Client: The target is an ABM domain-containing protein, with this sequence: MMAQTPEPPYYAVIFTSLRTDGDQGYAEAAERMVELAREQPGFLGVESARGEDGLGITVSYWASEAAILAWKHHPEHSAIRERGRSTWYAACNTRVCKVERAYEFKQ

The starting antibody Fv is: VH: QVQLVQSGAEVKKPGASVKVSCKGSGYTSTLTLDHWVRQAPGQRLEWIGEIYFHVSEPKYNQKFKGRVTLTVDISASTAYMELSSLRSEDTAVYYCARFFFEENIEIWGQGTLVTVSS VL: DVVMTQSPLSLPVTPGEPASISCRSSQSLDDGYFGNDLNWYLQKPGQSPQLLIYGASKRASGVPDRFSGSGSGTDFTLKISRVEAEDVGVYYCMQDSGLNNTFGQGTKVEIK

Computed backbone of the complex, before any changes:
Amino acid sequence: MMAQTPEPPYYAVIFTSLRTDGDQGYAEAAERMVELAREQPGFLGVESARGEDGLGITVSYWASEAAILAWKHHPEHSAIRERGRSTWYAACNTRVCKVERAYEFKQ
Amino acid sequence: QVQLVQSGAEVKKPGASVKVSCKGSGYTSTLTLDHWVRQAPGQRLEWIGEIYFHVSEPKYNQKFKGRVTLTVDISASTAYMELSSLRSEDTAVYYCARFFFEENIEIWGQGTLVTVSS
Amino acid sequence: DVVMTQSPLSLPVTPGEPASISCRSSQSLDDGYFGNDLNWYLQKPGQSPQLLIYGASKRASGVPDRFSGSGSGTDFTLKISRVEAEDVGVYYCMQDSGLNNTFGQGTKVEIK
């Protein structure tokens, strides 16, 4: 689903990853993380997609950099990130961006 | 001025419990992380656990295995650390620290000496 | 637990000279989200610890720019470009990348 975000400015965190083989609890953990993120102060939205080759992109949207840092310190998020490094991801990166302009089109 | 003031020194016998308070003042930010650290005489700093004021679920150092409880009273800007089944090895200065995500600062309390002796 | 190893453990310095402290972790501290979960603290004599550096390289507010952190993965360095008398004390690295946060042994910095 496409995220619904307010008028800029705000922040986007772009997490790009390449999955290892097998689910190994990933689908359940990913769903839980979206549920928790929705409850966090400053959360604005999230959207993600993963191709058949295992390349995935998740973009989460946040009102401030402080909100992003606080989310990093959420104990369940911390545990899941550690599990991702050990189990689910062959490679990943994160890019933190300030969104200064946004435009939409709808049929 | 942002300050953290801890409760006073305590002398306890083995097997007792202690509860240390850490009261904050001088700020309006609600996005904070409290963590507790102790230092036995002449020893390195040792992390005890942390609690995010917005999320009630604390994270604990496994060394303490159920002996530590961290709680917060948000309306009073006060964090608490309770350590039970005290041993002589628990004699240390106990510090609270509060990280303010929006201000990007960390403030420490003055420390609370807990002495465990028979 | 992630083991944090500092070197040197004792560092005598002359005021005005640079100083460098190494911290090595038993596993990578790159969390895949905000980079490296490595922090530096200073405990001056008779005082509570104070945060200097978080995220391996970011200075906490109010920390002088003579302090800088660098490194990634398992190897990290705190540098003081020009040591001042007020910089004496014990420096600790601390990792917060997982379930348990752990400190290094400390490096005592003192004036020769």

Where do they meet?

Consultant: Mainly along a helical stretch of the target, from E65 to R85, which mixes nonpolar I68, L69 and A70 with positively charged K72, R81 and R85. Loop residue P41 and strand residues such as V13, F15 and C92 to T94 also belong to the site. Every structure and effect here comes from a computer prediction, and none from a lab measurement. H: and L: mark the antibody's heavy and light chains, each numbered sequentially, and target residues have no prefix.

Client: What happens in CDR-L1 with Y to I at position L:33 and F to E at position L:34?

Consultant: This variant is predicted to bind worse. L:Y33 lies against F15 and R81, while isoleucine reaches only R81. L:F34 meets I68 and K72, while glutamate keeps only K72. Removing both rings probably costs nonpolar contact, though their effects can't be separated. The starting sequence remains the working design.

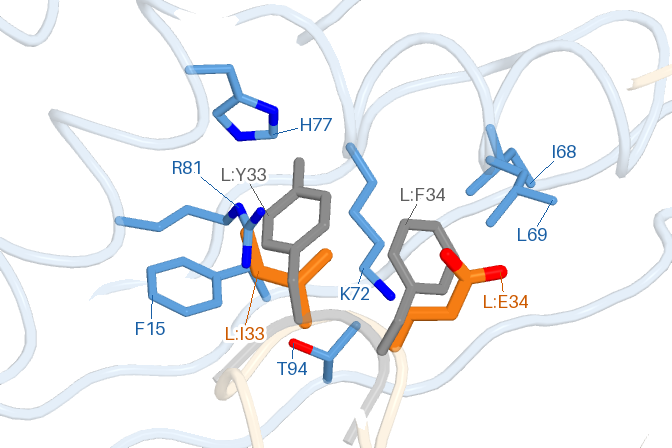
Y to I at position L:33 and F to E at position L:34, with old side chains gray, new ones orange, and target residues including F15, I68, K72 and R81 blue. These views use one predicted model apiece and draw its polar contacts as dashes; the description keeps to bonds found in a majority of the models.

Client: And D to W at position L:31 with D to Q at position L:37?

Consultant: Predicted binding is unchanged, so neither is kept. These CDR-L1 aspartates form salt bridges with R81 and K72, respectively. Tryptophan instead spreads over R81, G84, R85, Y89 and C92, glutamine hydrogen-bonds to K72, and L:D96 takes up a salt bridge with K72. The new interactions seem to offset the lost ones.

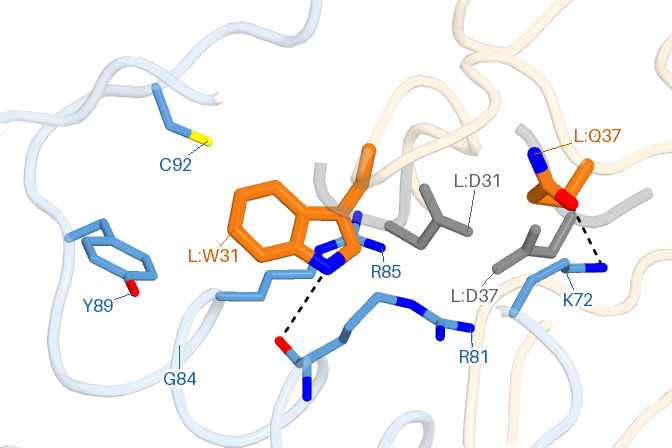
D to W at position L:31 and D to Q at position L:37, with target K72, R81, R85 and Y89.

Client: What about F to R at position L:34 alone?

Consultant: That is predicted to destabilize the complex. Arginine stays against K72 but trades I68 for L69, and neighboring L:Y33 loses F15. A positive charge beside K72 is a likely liability, and the phenylalanine stays.

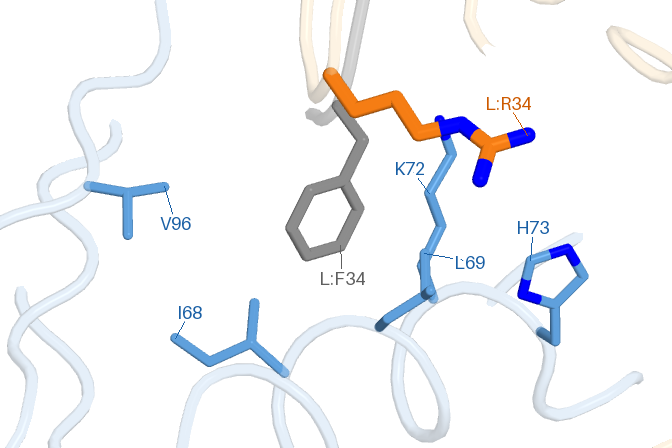
F to R at position L:34, with target I68, L69 and K72.

Client: In CDR-H1, how does L to K at position H:31 fare?

Consultant: It is predicted to bind far more weakly and is dropped. Leucine rests on P41 and A70, a nonpolar patch that presumably suits a charged side chain poorly. The variant can't be placed reliably on the target, so the lysine's contacts are unknown.

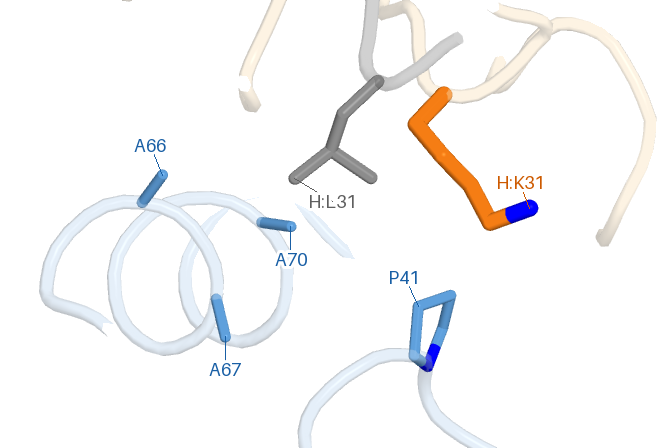
L to K at position H:31, with target P41, A66, A67 and A70.

Client: What does G to L at position L:32 do?

Consultant: It leaves predicted binding about where it is. This CDR-L1 glycine has a backbone hydrogen bond with T94, whereas leucine leans on R85 and C92. That looks like an even exchange, and the working design keeps glycine.

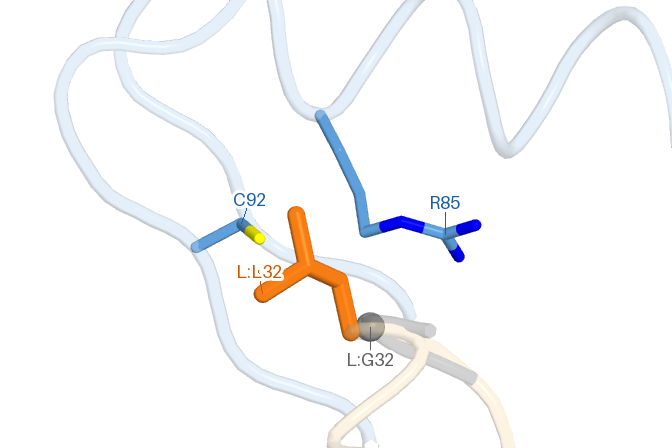
G to L at position L:32, with target R85 and C92.

Client: Suppose we pair Y to D at position H:52 with L to I at position L:99?

Consultant: The pair is predicted to bind about equally well and isn't adopted. In CDR-H2, the tyrosine covers A70, which aspartate only grazes. In CDR-L3, isoleucine preserves leucine's contact with A79. The H:52 ring appears dispensable here.

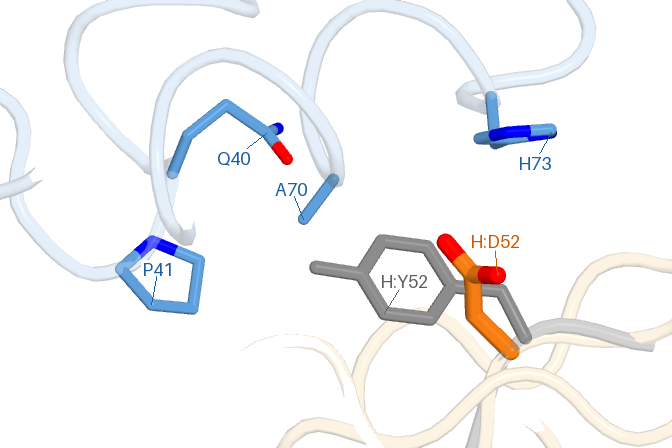
Y to D at position H:52, with target Q40, P41, A70 and H73.

Client: And Q to D at position L:27?

Consultant: Predicted binding holds level, so glutamine stays. Neither side chain at this CDR-L1 position keeps in touch with the target. The backbone hydrogen bond between L:G32 and T94 disappears without evident cost.

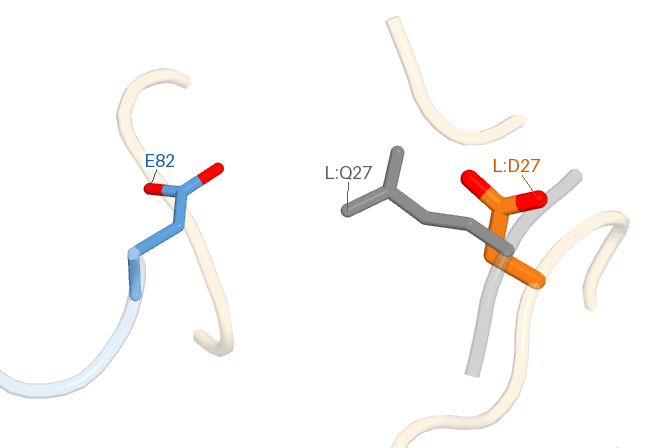
Q to D at position L:27, with target E82.

Client: How about L to N at position L:99?

Consultant: There is no real difference in predicted binding. Leucine's contact with A79 gives way to a faint brush of asparagine against E82, suggesting that the A79 contact contributes little. The working design is unaltered.

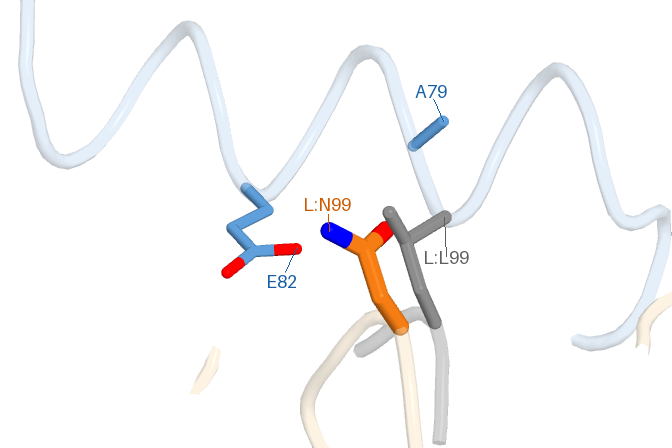
L to N at position L:99, with target A79 and E82.

Client: What comes of D to Q at position L:31 with G to S at position L:32?

Consultant: Predicted binding is unchanged, and neither carries forward. Glutamine keeps the backbone hydrogen bond with R85 but loses the R81 salt bridge. Serine gives up the T94 bond and hardly reaches R85. Meanwhile L:Y33 picks up Y89 and C92, and L:D96 pairs with K72, which may compensate.

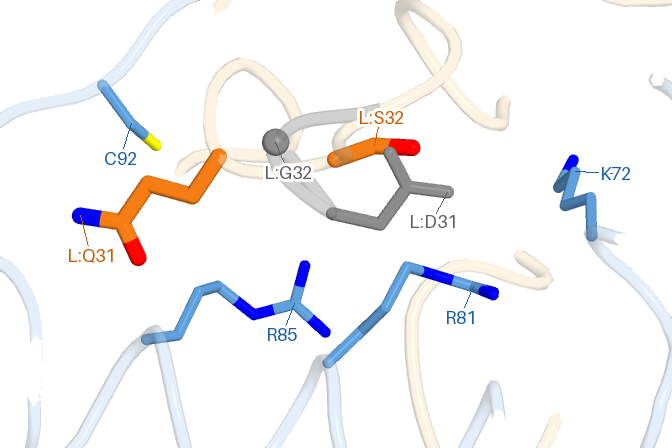
D to Q at position L:31 and G to S at position L:32, with target K72, R81, R85 and C92.

Client: In CDR-H3, what about F to M at position H:101?

Consultant: Predicted binding is reduced, so phenylalanine remains. Both residues touch L69, A70 and H73, so the contacts alone don't explain it. A rigid, flat ring may fit this helical surface better than a flexible chain.

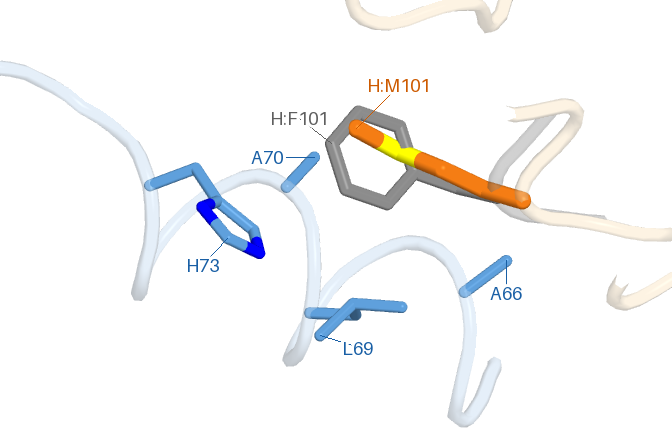
F to M at position H:101, with target A66, L69, A70 and H73.

Client: And H to I at position H:54 with F to D at position L:34?

Consultant: This variant is predicted to bind much like the working design, which stays as it is. In CDR-H2, isoleucine loses histidine's contact with P41. At L:34, aspartate gives up I68 but adds a salt bridge with K72, and that attraction may balance the losses.

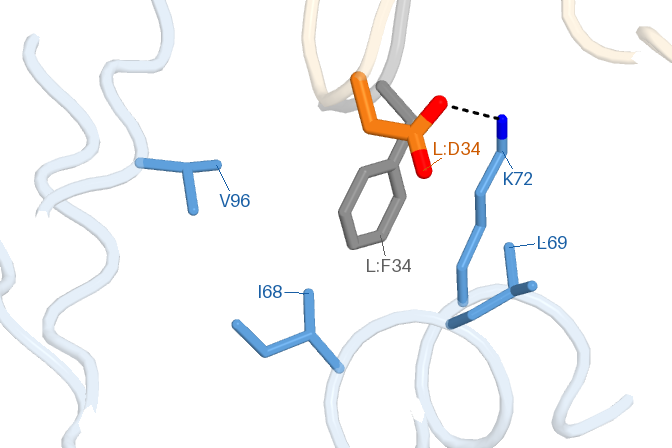
F to D at position L:34, with target I68, L69, K72 and V96.

Client: What of F to I at position H:101 with F to Q at position L:34?

Consultant: Together they are predicted to destabilize the complex severely, and both are discarded. They remove one ring from L69, A70 and H73 and another from I68 and K72. No trustworthy arrangement emerges to show new contacts. The methionine variant suggests H:101 contributes to the loss, but its share is unknown.

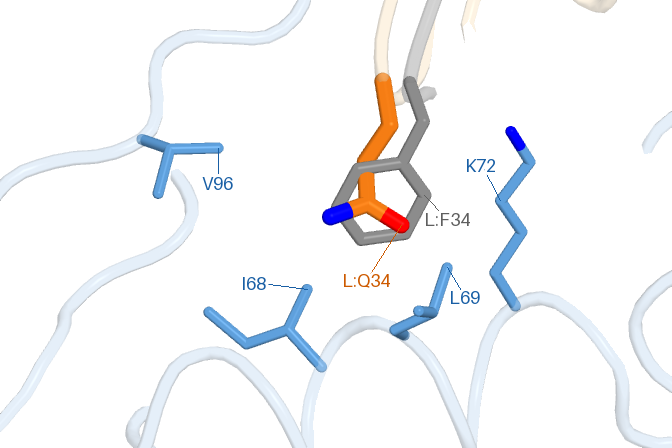
F to Q at position L:34, with target I68, L69, K72 and V96.

Client: How do Y to F at position L:33 and F to Y at position L:34 fare?

Consultant: This variant is predicted to bind better and becomes the working design. Where L:Y33 meets F15 and R81, L:F33 nestles among V13, W62, I68, W71, K72, H77 and R81, with a backbone hydrogen bond to T94. Shedding the hydroxyl plausibly lets the ring enter this largely nonpolar pocket, though neither change is isolated. L:Y34 keeps K72 and shifts from I68 to L69. Nearby, L:Y54 gains L69, and L:D31 swaps its R81 salt bridge for a backbone hydrogen bond.

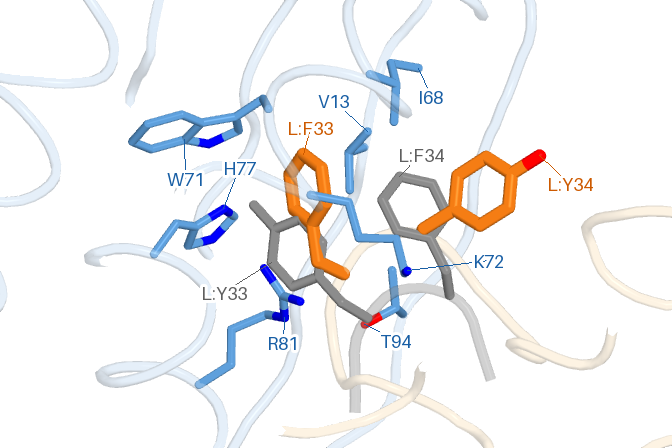
Y to F at position L:33 and F to Y at position L:34, with target V13, I68, W71, K72, H77, R81 and T94.

Client: From there, what does S to L at position L:97 do?

Consultant: Predicted binding is improved, and the leucine is kept. Its own contacts don't explain why: this CDR-L3 position loses a backbone hydrogen bond with R85 and only skims R81. Elsewhere, H:K59 gains contact with P75 and hydrogen bonds to S78 and the H73 backbone, while L:F33 loses its T94 bond and L:L99 leaves A79. The benefit may come from a shift in how the antibody sits.

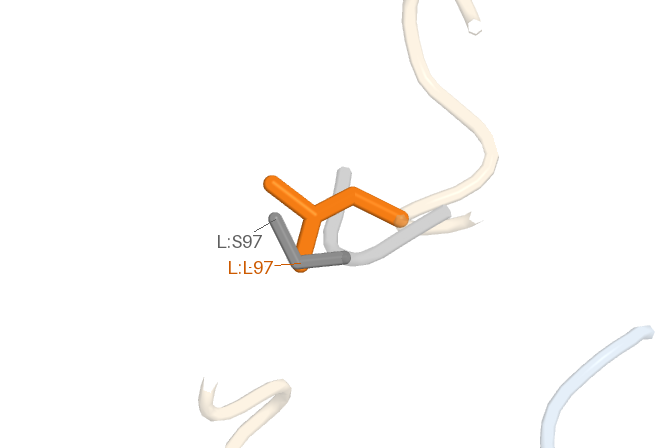
S to L at position L:97, with no target residue near enough to show.

Client: And D to F at position L:30 with Y to D at position L:34?

Consultant: The variant is predicted to bind more tightly, so both join the working design. L:D30 scarcely reaches R85, whereas phenylalanine lies along the strand at C92, N93 and T94. L:D34 trades L69 for I68 and forms a salt bridge with K72. L:D31 also pairs with K72, and the T94 backbone bond passes from L:G32 to L:F33. Strand coverage and charge pairing could both contribute.

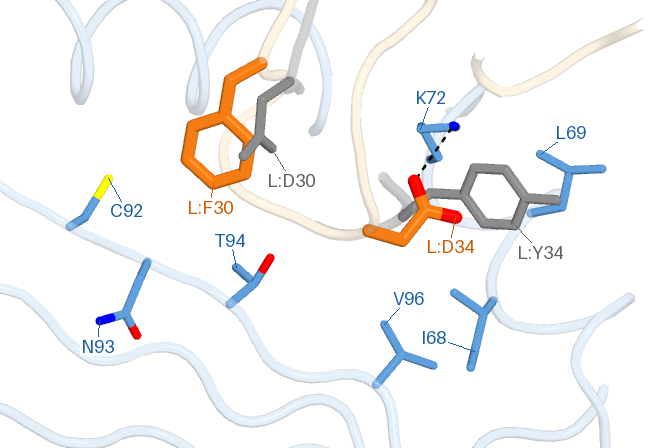
D to F at position L:30 and Y to D at position L:34, with target I68, K72, C92, N93 and T94.

Client: What about N to H at position L:101?

Consultant: Predicted binding is essentially the same, so asparagine stays. Neither residue makes lasting contact with the target. Its CDR-L3 neighbors gain some, L:L97 with R85 and L:L99 with A79 and E82, without apparent benefit.

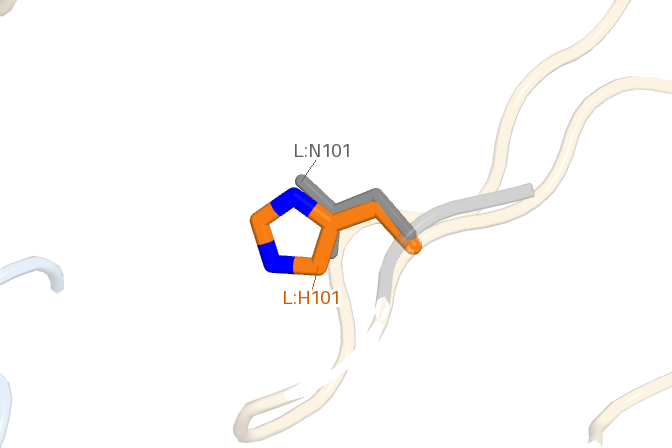
N to H at position L:101, with no target residue near enough to show.

Client: Which design comes out best overall?

Consultant: The working design carrying L:F30, L:F33, L:D34 and L:L97. It is predicted to bind far better than the start, and its interface is modelled with confidence. Its sequence is: VH: QVQLVQSGAEVKKPGASVKVSCKGSGYTSTLTLDHWVRQAPGQRLEWIGEIYFHVSEPKYNQKFKGRVTLTVDISASTAYMELSSLRSEDTAVYYCARFFFEENIEIWGQGTLVTVSS VL: DVVMTQSPLSLPVTPGEPASISCRSSQSLFDGFDGNDLNWYLQKPGQSPQLLIYGASKRASGVPDRFSGSGSGTDFTLKISRVEAEDVGVYYCMQDLGLNNTFGQGTKVEIK

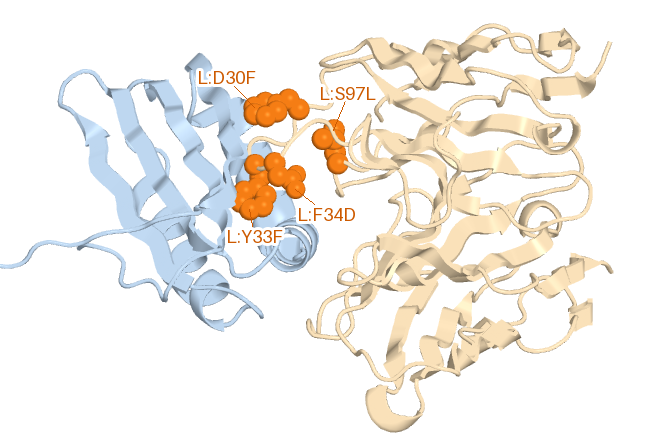
The whole final complex, with the target pale blue, the binder pale orange, and side chains that differ from the start as orange spheres.

Client: So what does this target want from a binder?

Consultant: On the heavy chain, the predictions favor nonpolar anchors: leucine at H:31 against P41 and A70, and phenylalanine at H:101 across L69, A70 and H73. In CDR-L1, they favor phenylalanine at L:33 in the pocket by V13, I68 and W71, another at L:30 on the strand, and aspartates at L:31, L:34 and L:37 around K72. The CDR-L1 gains come from paired changes, so the support is for those combinations. Leucine at L:97 is also favored, probably indirectly, while L:27, L:32, L:99, L:101 and H:52 tolerate the replacements tried.

The predictions argue against lysine at H:31, arginine at L:34 beside K72, giving up the H:101 ring, and removing the rings at L:33 and L:34 together.